Interviewer: The target is a DUF2314 domain-containing protein from Pseudomonadota, possibly just one domain of it: MEKRLATIEEDGWQLDDGEVIGEAHPETFWVPALAERQALQAGQLVKLIFRIVTADEQDREEQHVERMWVVVTGREGDLYSGELDNQPYCTEEMAPGMPLWFEARHVINIHKEGEEE

The starting binder is a nanobody, numbered sequentially along its chain: QLQLVESGGGLVQAGGSLRLSCTASGFAFGMGWFRQGPGKEREFVASIGRGGGRTNYADSVKGRFTISRDNAKNTLYLQMNSLKSEDTAVYYCAAGTRVGRLIEDPNSKDYYWGKGTRVTVSS

Structure prediction before any mutation:
């Protein structure tokens, strides 16, 4: 997988920016503190917002938004690497183990040890 | 970088059958087969989505070739039946980079490509 963020135009999906959403909806949406999001280690689970394009038999496109867990696998500069840990509801084209890149701004939750996934 | 390795090519008599395989080194989205015959440009043969239910075939192979994949083994297959001399070609495996689209462009620079396996159909 190339070291870059996915885009809808090139990849058919992208991550939504949780910081932007939190700023727009501060009463109903929040993300972990930046310091926590910038200190992730391999093996931690984070929740990201996936925006995924699907097409029907007539090639009509529809966007789906799913919040999914990702296992952190590493970091290179401002980019984290990870692997998808959920099966999306909207498509069979993505699956657990799919590699991806993300940034701290995409993290909307960090799974705490001892909690259910 | 995703690596693709084809196998299963060889010499076969017209009317015969052959099964090609392509093993990917990791996760792949849509995958497909292309071929290049002697003196011809590379052309689309068949493609399949990761879910396995979406397929497309070139008209020249419909009813004779079947594409399939086994995601647990990261392996793509092409079952070729009723082979004709016109099917003689180097067959290339390819994998796309975009969710949800079947691959079909024989000249894409955005796909991952294998090195090919040679199929010769003799009369």
């Amino acid at each position: 997988m190339e070291k870059r963020l996915a885009t809808i135009e090139e990849d058919g999906w992208q991550l939504d920016d949780g910081e932007v959403i939190g700023e727009a909806h501060p009463e109903t949406f929040w993300v972990p503190a930046l310091a926590e999001r910038q200190a992730l280690q391999a093996g931690q689970l984070v929740k990201l917002i996936f925006r995924i394009v699907t097409a029907d038999e007539q090639d009509r496109e529809e966007q789906h938004v799913e919040r999914m867990w990702v296992v952190v696998t590493g970091r290179e500069g401002d980019l984290y690497s990870g692997e998808l840990d959920n099966q999306p509801y909207c498509t069979e084209e993505m699956a657990p183990g799919m590699p991806l890149w993300f940034e701290a701004r995409h993290v909307i939750n960090i799974h705490k040890e001892g909690e259910e996934e | 970088q995703l690596q693709l390795v084809e196998s299963g090519g060889g010499l076969v008599q017209a009317g015969g059958s052959l099964r090609l395989s392509c093993t990917a080194s990791g996760f792949a989205f849509g995958m497909g087969w292309f071929r290049q015959g002697p003196g011809k440009e590379r052309e689309f043969v068949a493609s399949i989505g990761r879910g396995g239910g979406r397929t497309n075939y070139a008209d020249s192979v419909k009813g004779r070739f079947t594409i399939s994949r086994d995601n647990a083994k990261n392996t793509l297959y092409l079952q070729m039946n009723s082979l004709k001399s016109e099917d003689t070609a180097v067959y290339y495996c390819a994998a796309g980079t975009r969710v949800g689209r079947l691959i079909e462009d024989p000249n894409s620079k955005d796909y991952y490509w294998g090195k090919g396996t040679r199929v010769t159909v003799s009369s």

What is the site like?

Designer: It combines an acidic helical stretch around target Asp11, a loop carrying Glu92 and Glu93, and nonpolar residues including Trp13, Met94, Met98 and Pro99. All structures and binding effects here are computed predictions, not laboratory measurements.

Interviewer: Each trial is compared with the reference, the best design so far. Is swapping binder Gly51 to Ser expected to increase affinity?

Designer: No, essentially no change is expected. Serine keeps glycine's backbone hydrogen bond to target Glu93 and adds one from its side chain. Elsewhere, binder Val99 gains contact with target Gly12 and Glu93, while binder Arg101 loses its salt bridge to target Glu61. These changes may cancel out, and Gly51 stays.

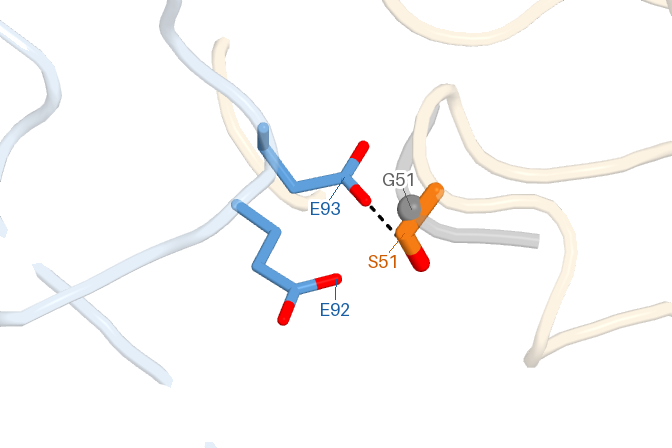
Gly51 to Ser beside target Glu92 and Glu93, with the old side chain gray, the new one orange and target residues blue. Here and below, any dashes link polar atoms that lie close in one sampled model; a bond that most other predictions lack is treated as absent in the text.

Interviewer: What's Gly100 to Thr likely to do to binding?

Designer: Likely diminish it greatly. Glycine only grazes target Glu93, and with threonine the binder cannot be placed reliably. A side chain that branches close to the backbone may fit poorly here, so the swap is dropped.

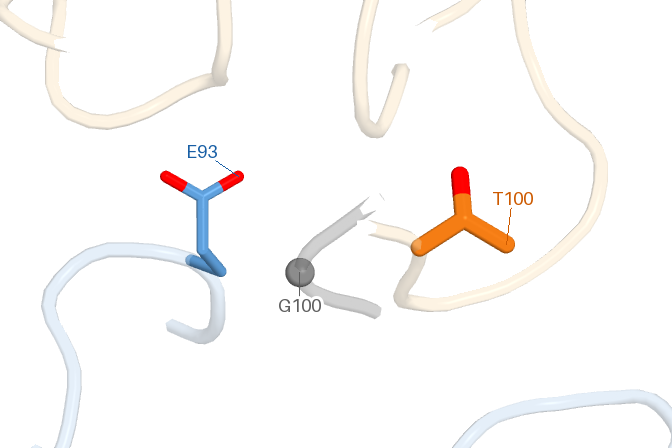
Gly100 to Thr, overlaid on the earlier design's pose, near target Glu93.

Interviewer: Does Phe27 to Trp make this binder stickier to the target?

Designer: Yes, it is predicted to be stickier. Phenylalanine rests against target Met98 and Pro99, and tryptophan extends that contact to Met94, Ala95 and Gly97. Its larger ring probably covers this mostly nonpolar patch better, even though binder Val99 loses touch with target Trp13. Trp27 joins the reference.

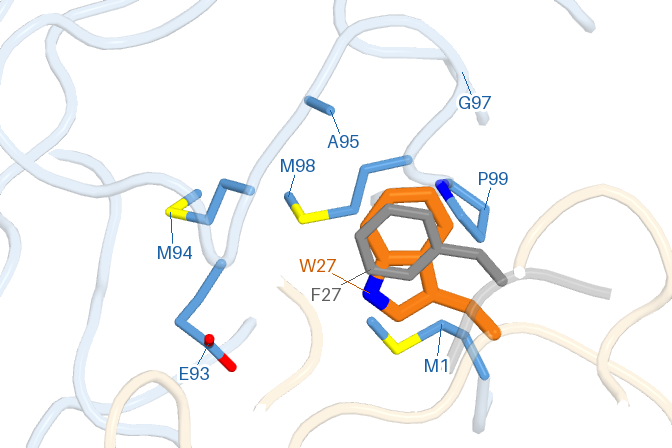
Phe27 to Trp with target Met94, Ala95, Gly97, Met98 and Pro99.

Interviewer: Would Val99 to Pro tighten or loosen the grip?

Designer: Loosen it sharply, by the prediction. Valine makes a backbone-to-backbone hydrogen bond with target Asp11 and lies against Glu93 and Met94, whereas the variant has no dependable bound arrangement. Proline lacks an amide hydrogen and restricts the backbone, either of which could disrupt that pairing. Val99 stays.

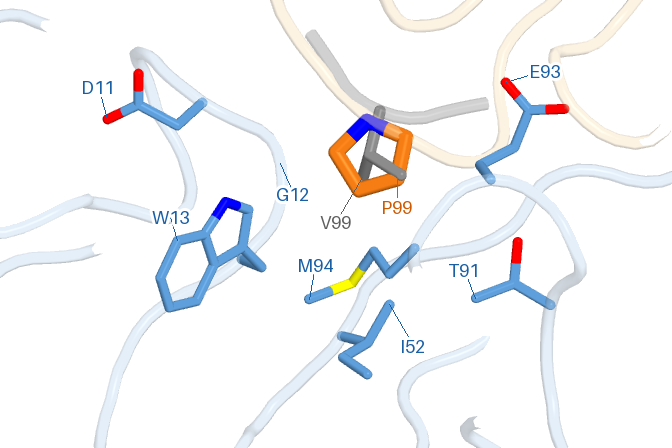
Val99 to Pro among target Asp11, Gly12, Trp13, Glu93 and Met94.

Interviewer: With Trp27 now present, is binding lower or higher after Gly51 to Ser?

Designer: Predicted binding is higher, so Ser51 is carried forward. Serine again adds a hydrogen bond to target Glu93 alongside the backbone one, but now also contacts Glu92, and binder Val99 regains target Trp13. No salt bridge is lost this time. The value of a swap apparently depends on the rest of the interface.

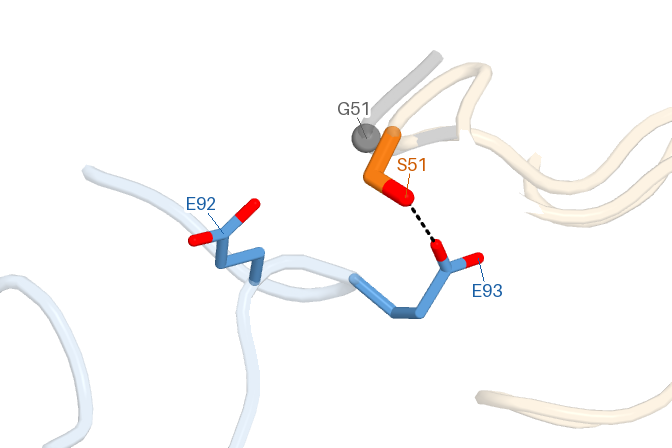
Gly51 to Ser next to target Glu92 and Glu93.

Interviewer: Is Arg50 to Lys expected to increase affinity?

Designer: No, a decrease is expected, and Arg50 stays. Both residues are positively charged, sit against target Glu93 and make a backbone hydrogen bond to it. The contacts don't explain the difference.

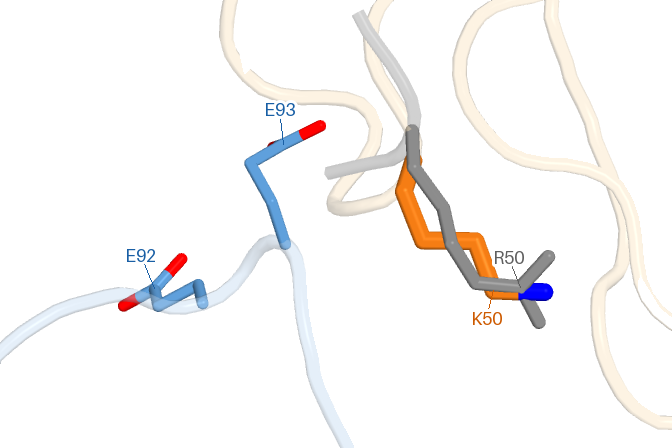
Arg50 to Lys beside target Glu92 and Glu93.

Interviewer: What's Arg98 to His likely to do to binding?

Designer: Likely enhance it. Arginine hydrogen-bonds to the backbone of target Ile8 and Glu9 and forms a salt bridge with Glu61. Histidine gives those up, stays against Asp11 and Gly12, and bonds to the Gly12 backbone. The compact ring may sit comfortably there, though the contacts alone don't show why the trade pays. His98 enters the reference.

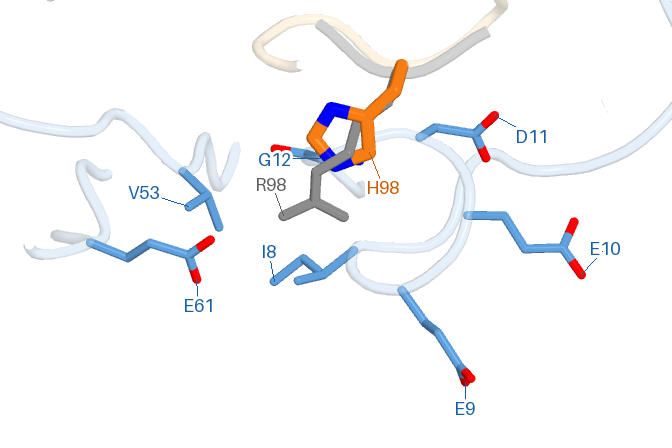
Arg98 to His with target Ile8, Glu9, Asp11, Gly12 and Glu61.

Interviewer: Do Gly53 to Thr and Gly100 to Asn together make the binder stickier?

Designer: Yes, stickier as modelled, and both are kept. Neither glycine has a consistent contact with the target. Thr53 just brushes target Glu92 and Glu93, while Asn100 hydrogen-bonds to the backbone of target Val53, a natural role for an amide side chain. Since they arrive together, neither can be given the credit.

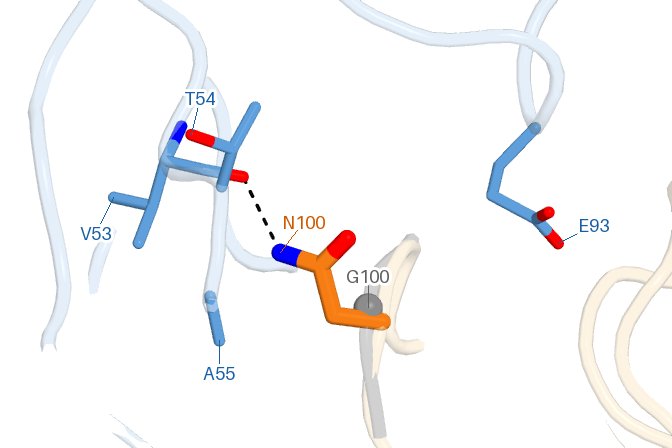
Gly100 to Asn near target Val53, Thr54, Ala55 and Glu93.

Interviewer: Would Trp27 to Pro, combined with Val99 to Pro, tighten or loosen the grip?

Designer: It is expected to loosen greatly, and neither swap is kept. No trustworthy complex emerges. The pair removes the ring covering the patch around target Met98 and alters the backbone that pairs with target Asp11. Pro99 is already damaging alone, so Pro27's share is unknown.

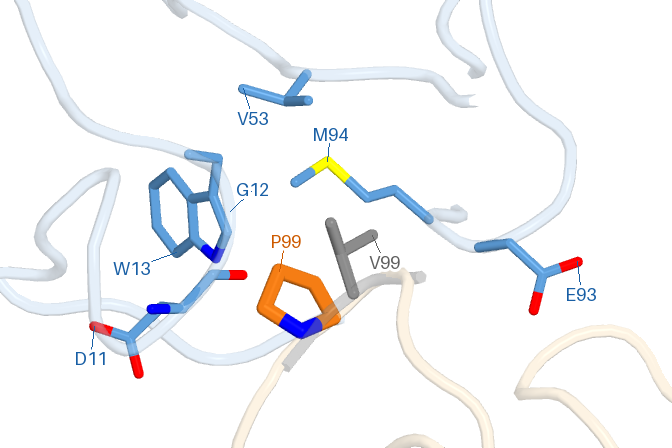
Val99 to Pro, overlaid on the earlier design's pose, with target Asp11, Gly12, Trp13 and Met94.

Interviewer: Is binding lower or higher after Asn100 to Glu?

Designer: Much lower, in the prediction. Asparagine bonds to the backbone of target Val53, while glutamate leaves the binder's placement uncertain. Its longer side chain may not fit, or may carry negative charge too near target Glu93. Asn100 stays.

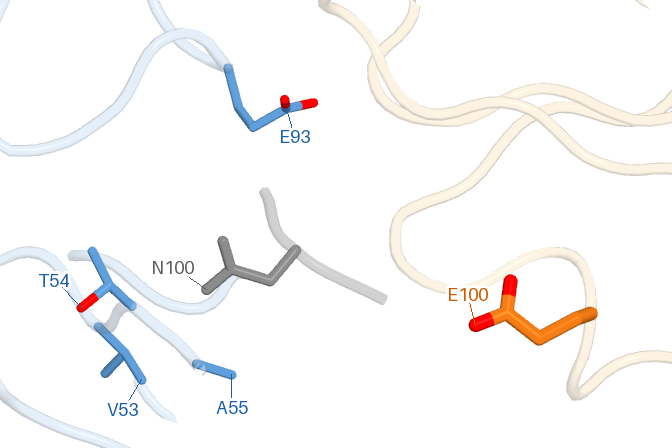
Asn100 to Glu, overlaid on the earlier design's pose, near target Val53, Thr54, Ala55 and Glu93.

Interviewer: Is Ser51 to Lys expected to increase affinity?

Designer: No, a large decrease is expected. Lysine gains a salt bridge with target Glu92 and keeps the backbone bond to Glu93, but loses serine's side-chain hydrogen bond to that residue. A small polar group seems to suit this spot better than a long positive one, despite the acidic neighbours. Ser51 stays.

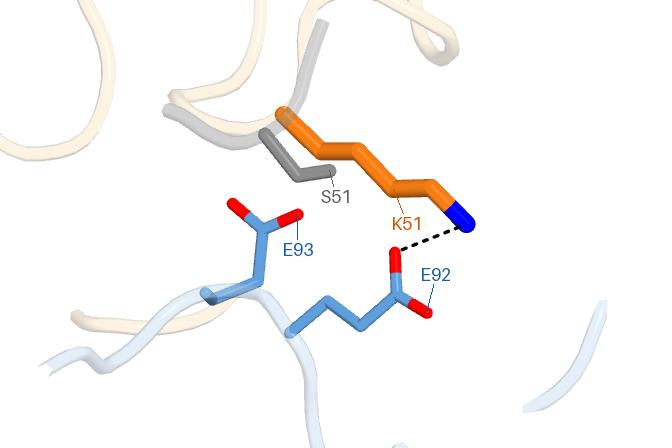
Ser51 to Lys beside target Glu92 and Glu93.

Interviewer: What's Trp27 to Arg likely to do to binding?

Designer: Likely diminish it severely. Tryptophan spreads over target Met94, Ala95, Gly97, Met98 and Pro99, and with arginine there is no reliable docking to inspect. A flexible, charged side chain is presumably a poor substitute for a broad ring on that surface. Trp27 remains.

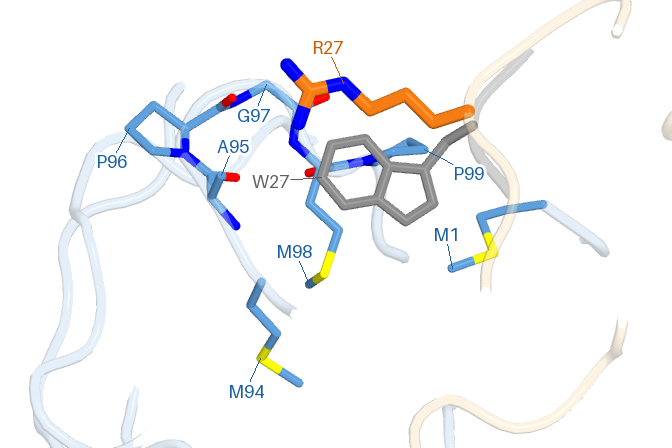
Trp27 to Arg, overlaid on the earlier design's pose, with target Met1 and Met94 through Pro99.

Interviewer: Does Gly49 to Met make the binder stickier?

Designer: Yes, it is computed to be stickier. Glycine hardly reaches target Glu93, whereas methionine lies against it, and binder Tyr112 gains contact with target Glu2. Glutamate has a nonpolar stretch below its charged tip, and methionine may fill space beside it. Met49 joins the reference.

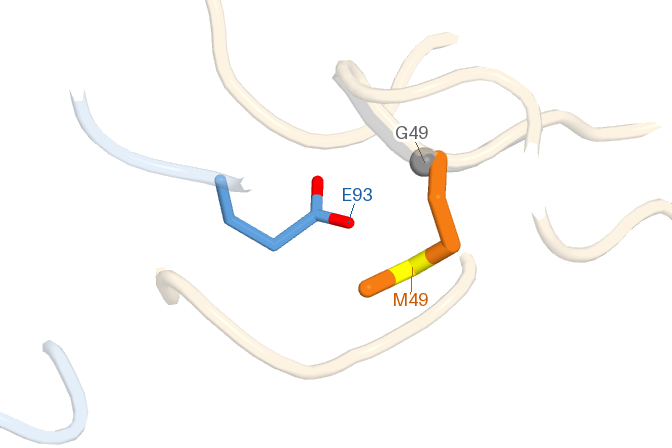
Gly49 to Met beside target Glu93.

Interviewer: Would taking Asn100 back to Gly tighten or loosen the grip?

Designer: Neither, likely. The hydrogen bond to the backbone of target Val53 disappears with no lasting contact in its place, so it seems to contribute little. That hints that binder Thr53 matters in the earlier pair, but it is never tested alone and Met49 has since arrived. The reference keeps Asn100.

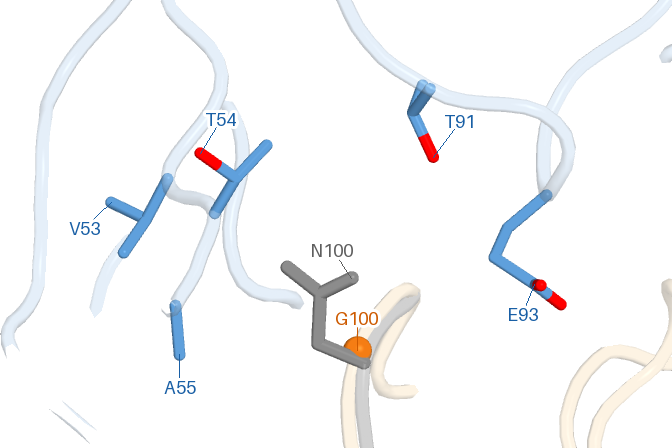
Asn100 to Gly near target Val53, Thr54, Ala55, Thr91 and Glu93.

Interviewer: In this reference, is binding lower or higher after Val99 to Pro?

Designer: Predicted binding is far lower, and Val99 stays. Proline still touches target Trp13 and Met94, but loses the Gly12 contact and the backbone bond with Asp11. Binder His98 also loses its bond to target Gly12. A new hydrogen bond from binder Asn100 to target Thr91 and a salt bridge from binder Arg101 to target Glu61 don't compensate, which suggests that the backbone pairing anchors this loop.

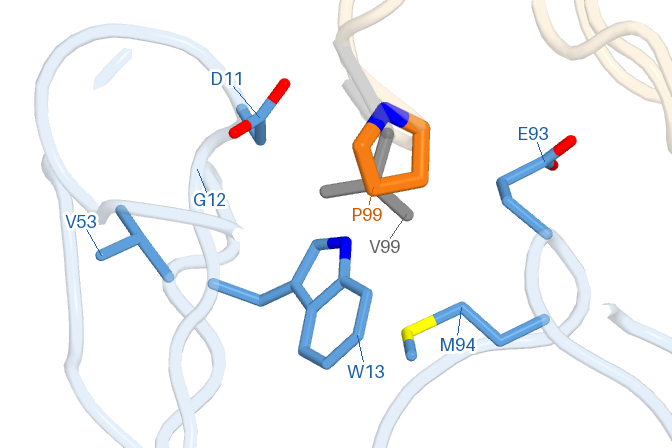
Val99 to Pro with target Asp11, Gly12, Trp13 and Met94.

Interviewer: Is Asn100 to Asp expected to increase affinity?

Designer: No, little change is expected, so Asn100 remains. Aspartate trades the bond to target Val53 for contact with Thr54 and a bond to the Ala55 backbone, while binder His98 loses its bond to target Gly12. Since aspartate is tolerated, charge alone can't explain the glutamate result, and the extra length probably matters.

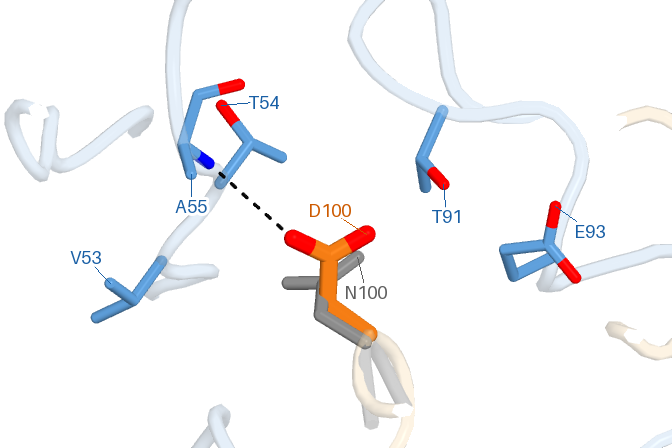
Asn100 to Asp near target Val53, Thr54 and Ala55.

Interviewer: What's returning His98 to Arg likely to do to binding?

Designer: Likely nothing. Arginine stays against target Asp11 and bonds to the backbone of Ile8 and Glu9 instead of Gly12. Binder Asn100 gains a hydrogen bond to target Thr91 and contact with Glu93, and binder Arg101 forms a salt bridge with target Glu61. These adjustments may offset histidine's earlier advantage. His98 stays.

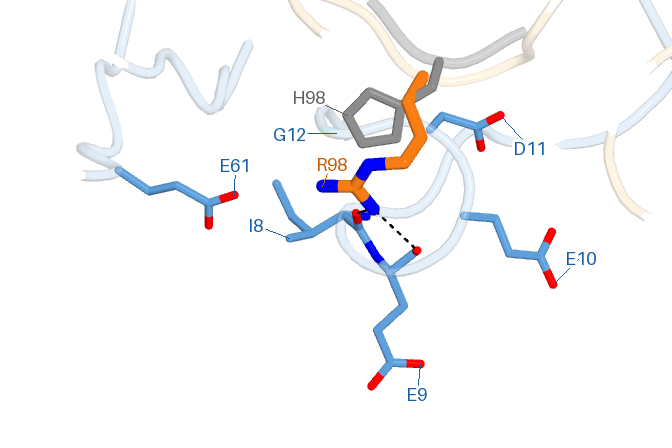
His98 to Arg with target Ile8, Glu9, Asp11, Gly12 and Glu61.

Interviewer: Which design comes out best overall?

Designer: The one carrying Trp27, Met49, Ser51, Thr53, His98 and Asn100. It is predicted to bind far better than the start, with a confidently modelled interface. Its sequence is: QLQLVESGGGLVQAGGSLRLSCTASGWAFGMGWFRQGPGKEREFVASIMRSGTRTNYADSVKGRFTISRDNAKNTLYLQMNSLKSEDTAVYYCAAGTHVNRLIEDPNSKDYYWGKGTRVTVSS

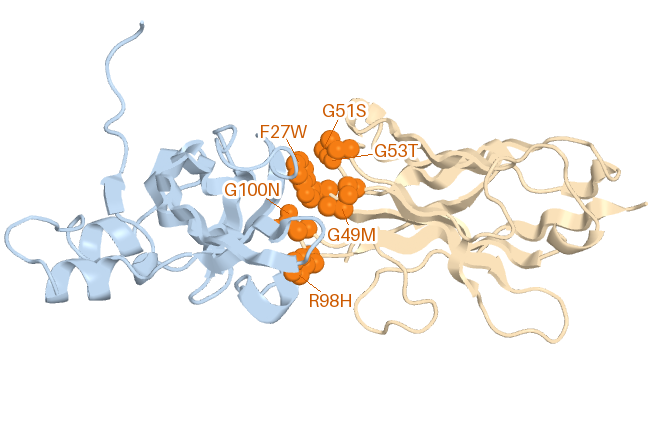
The whole final complex, with the target pale blue, the binder pale orange and side chains that differ from the start as orange spheres.

Interviewer: So what does this target want from a binder?

Designer: The predictions favor a broad aromatic ring at binder position 27, covering the patch from target Met94 to Pro99, with binder Phe29 also against target Met98. They favor keeping Val99, whose backbone pairs with target Asp11 and which lies against Trp13 and Met94. Facing target Glu92 and Glu93, they prefer methionine for packing at 49, arginine over lysine at 50, and a small hydrogen-bonding serine at 51.

There is more freedom at binder position 98, where histidine and arginine end up comparable, and at 100, which accepts glycine, asparagine or aspartate. Thr53 may help, though its contribution is unresolved.

The predictions disfavor proline at 99, arginine at 27, lysine at 51, and threonine or glutamate at 100. Although the site is acidic, they favor close fit and preserved backbone pairing over simply adding positive charge.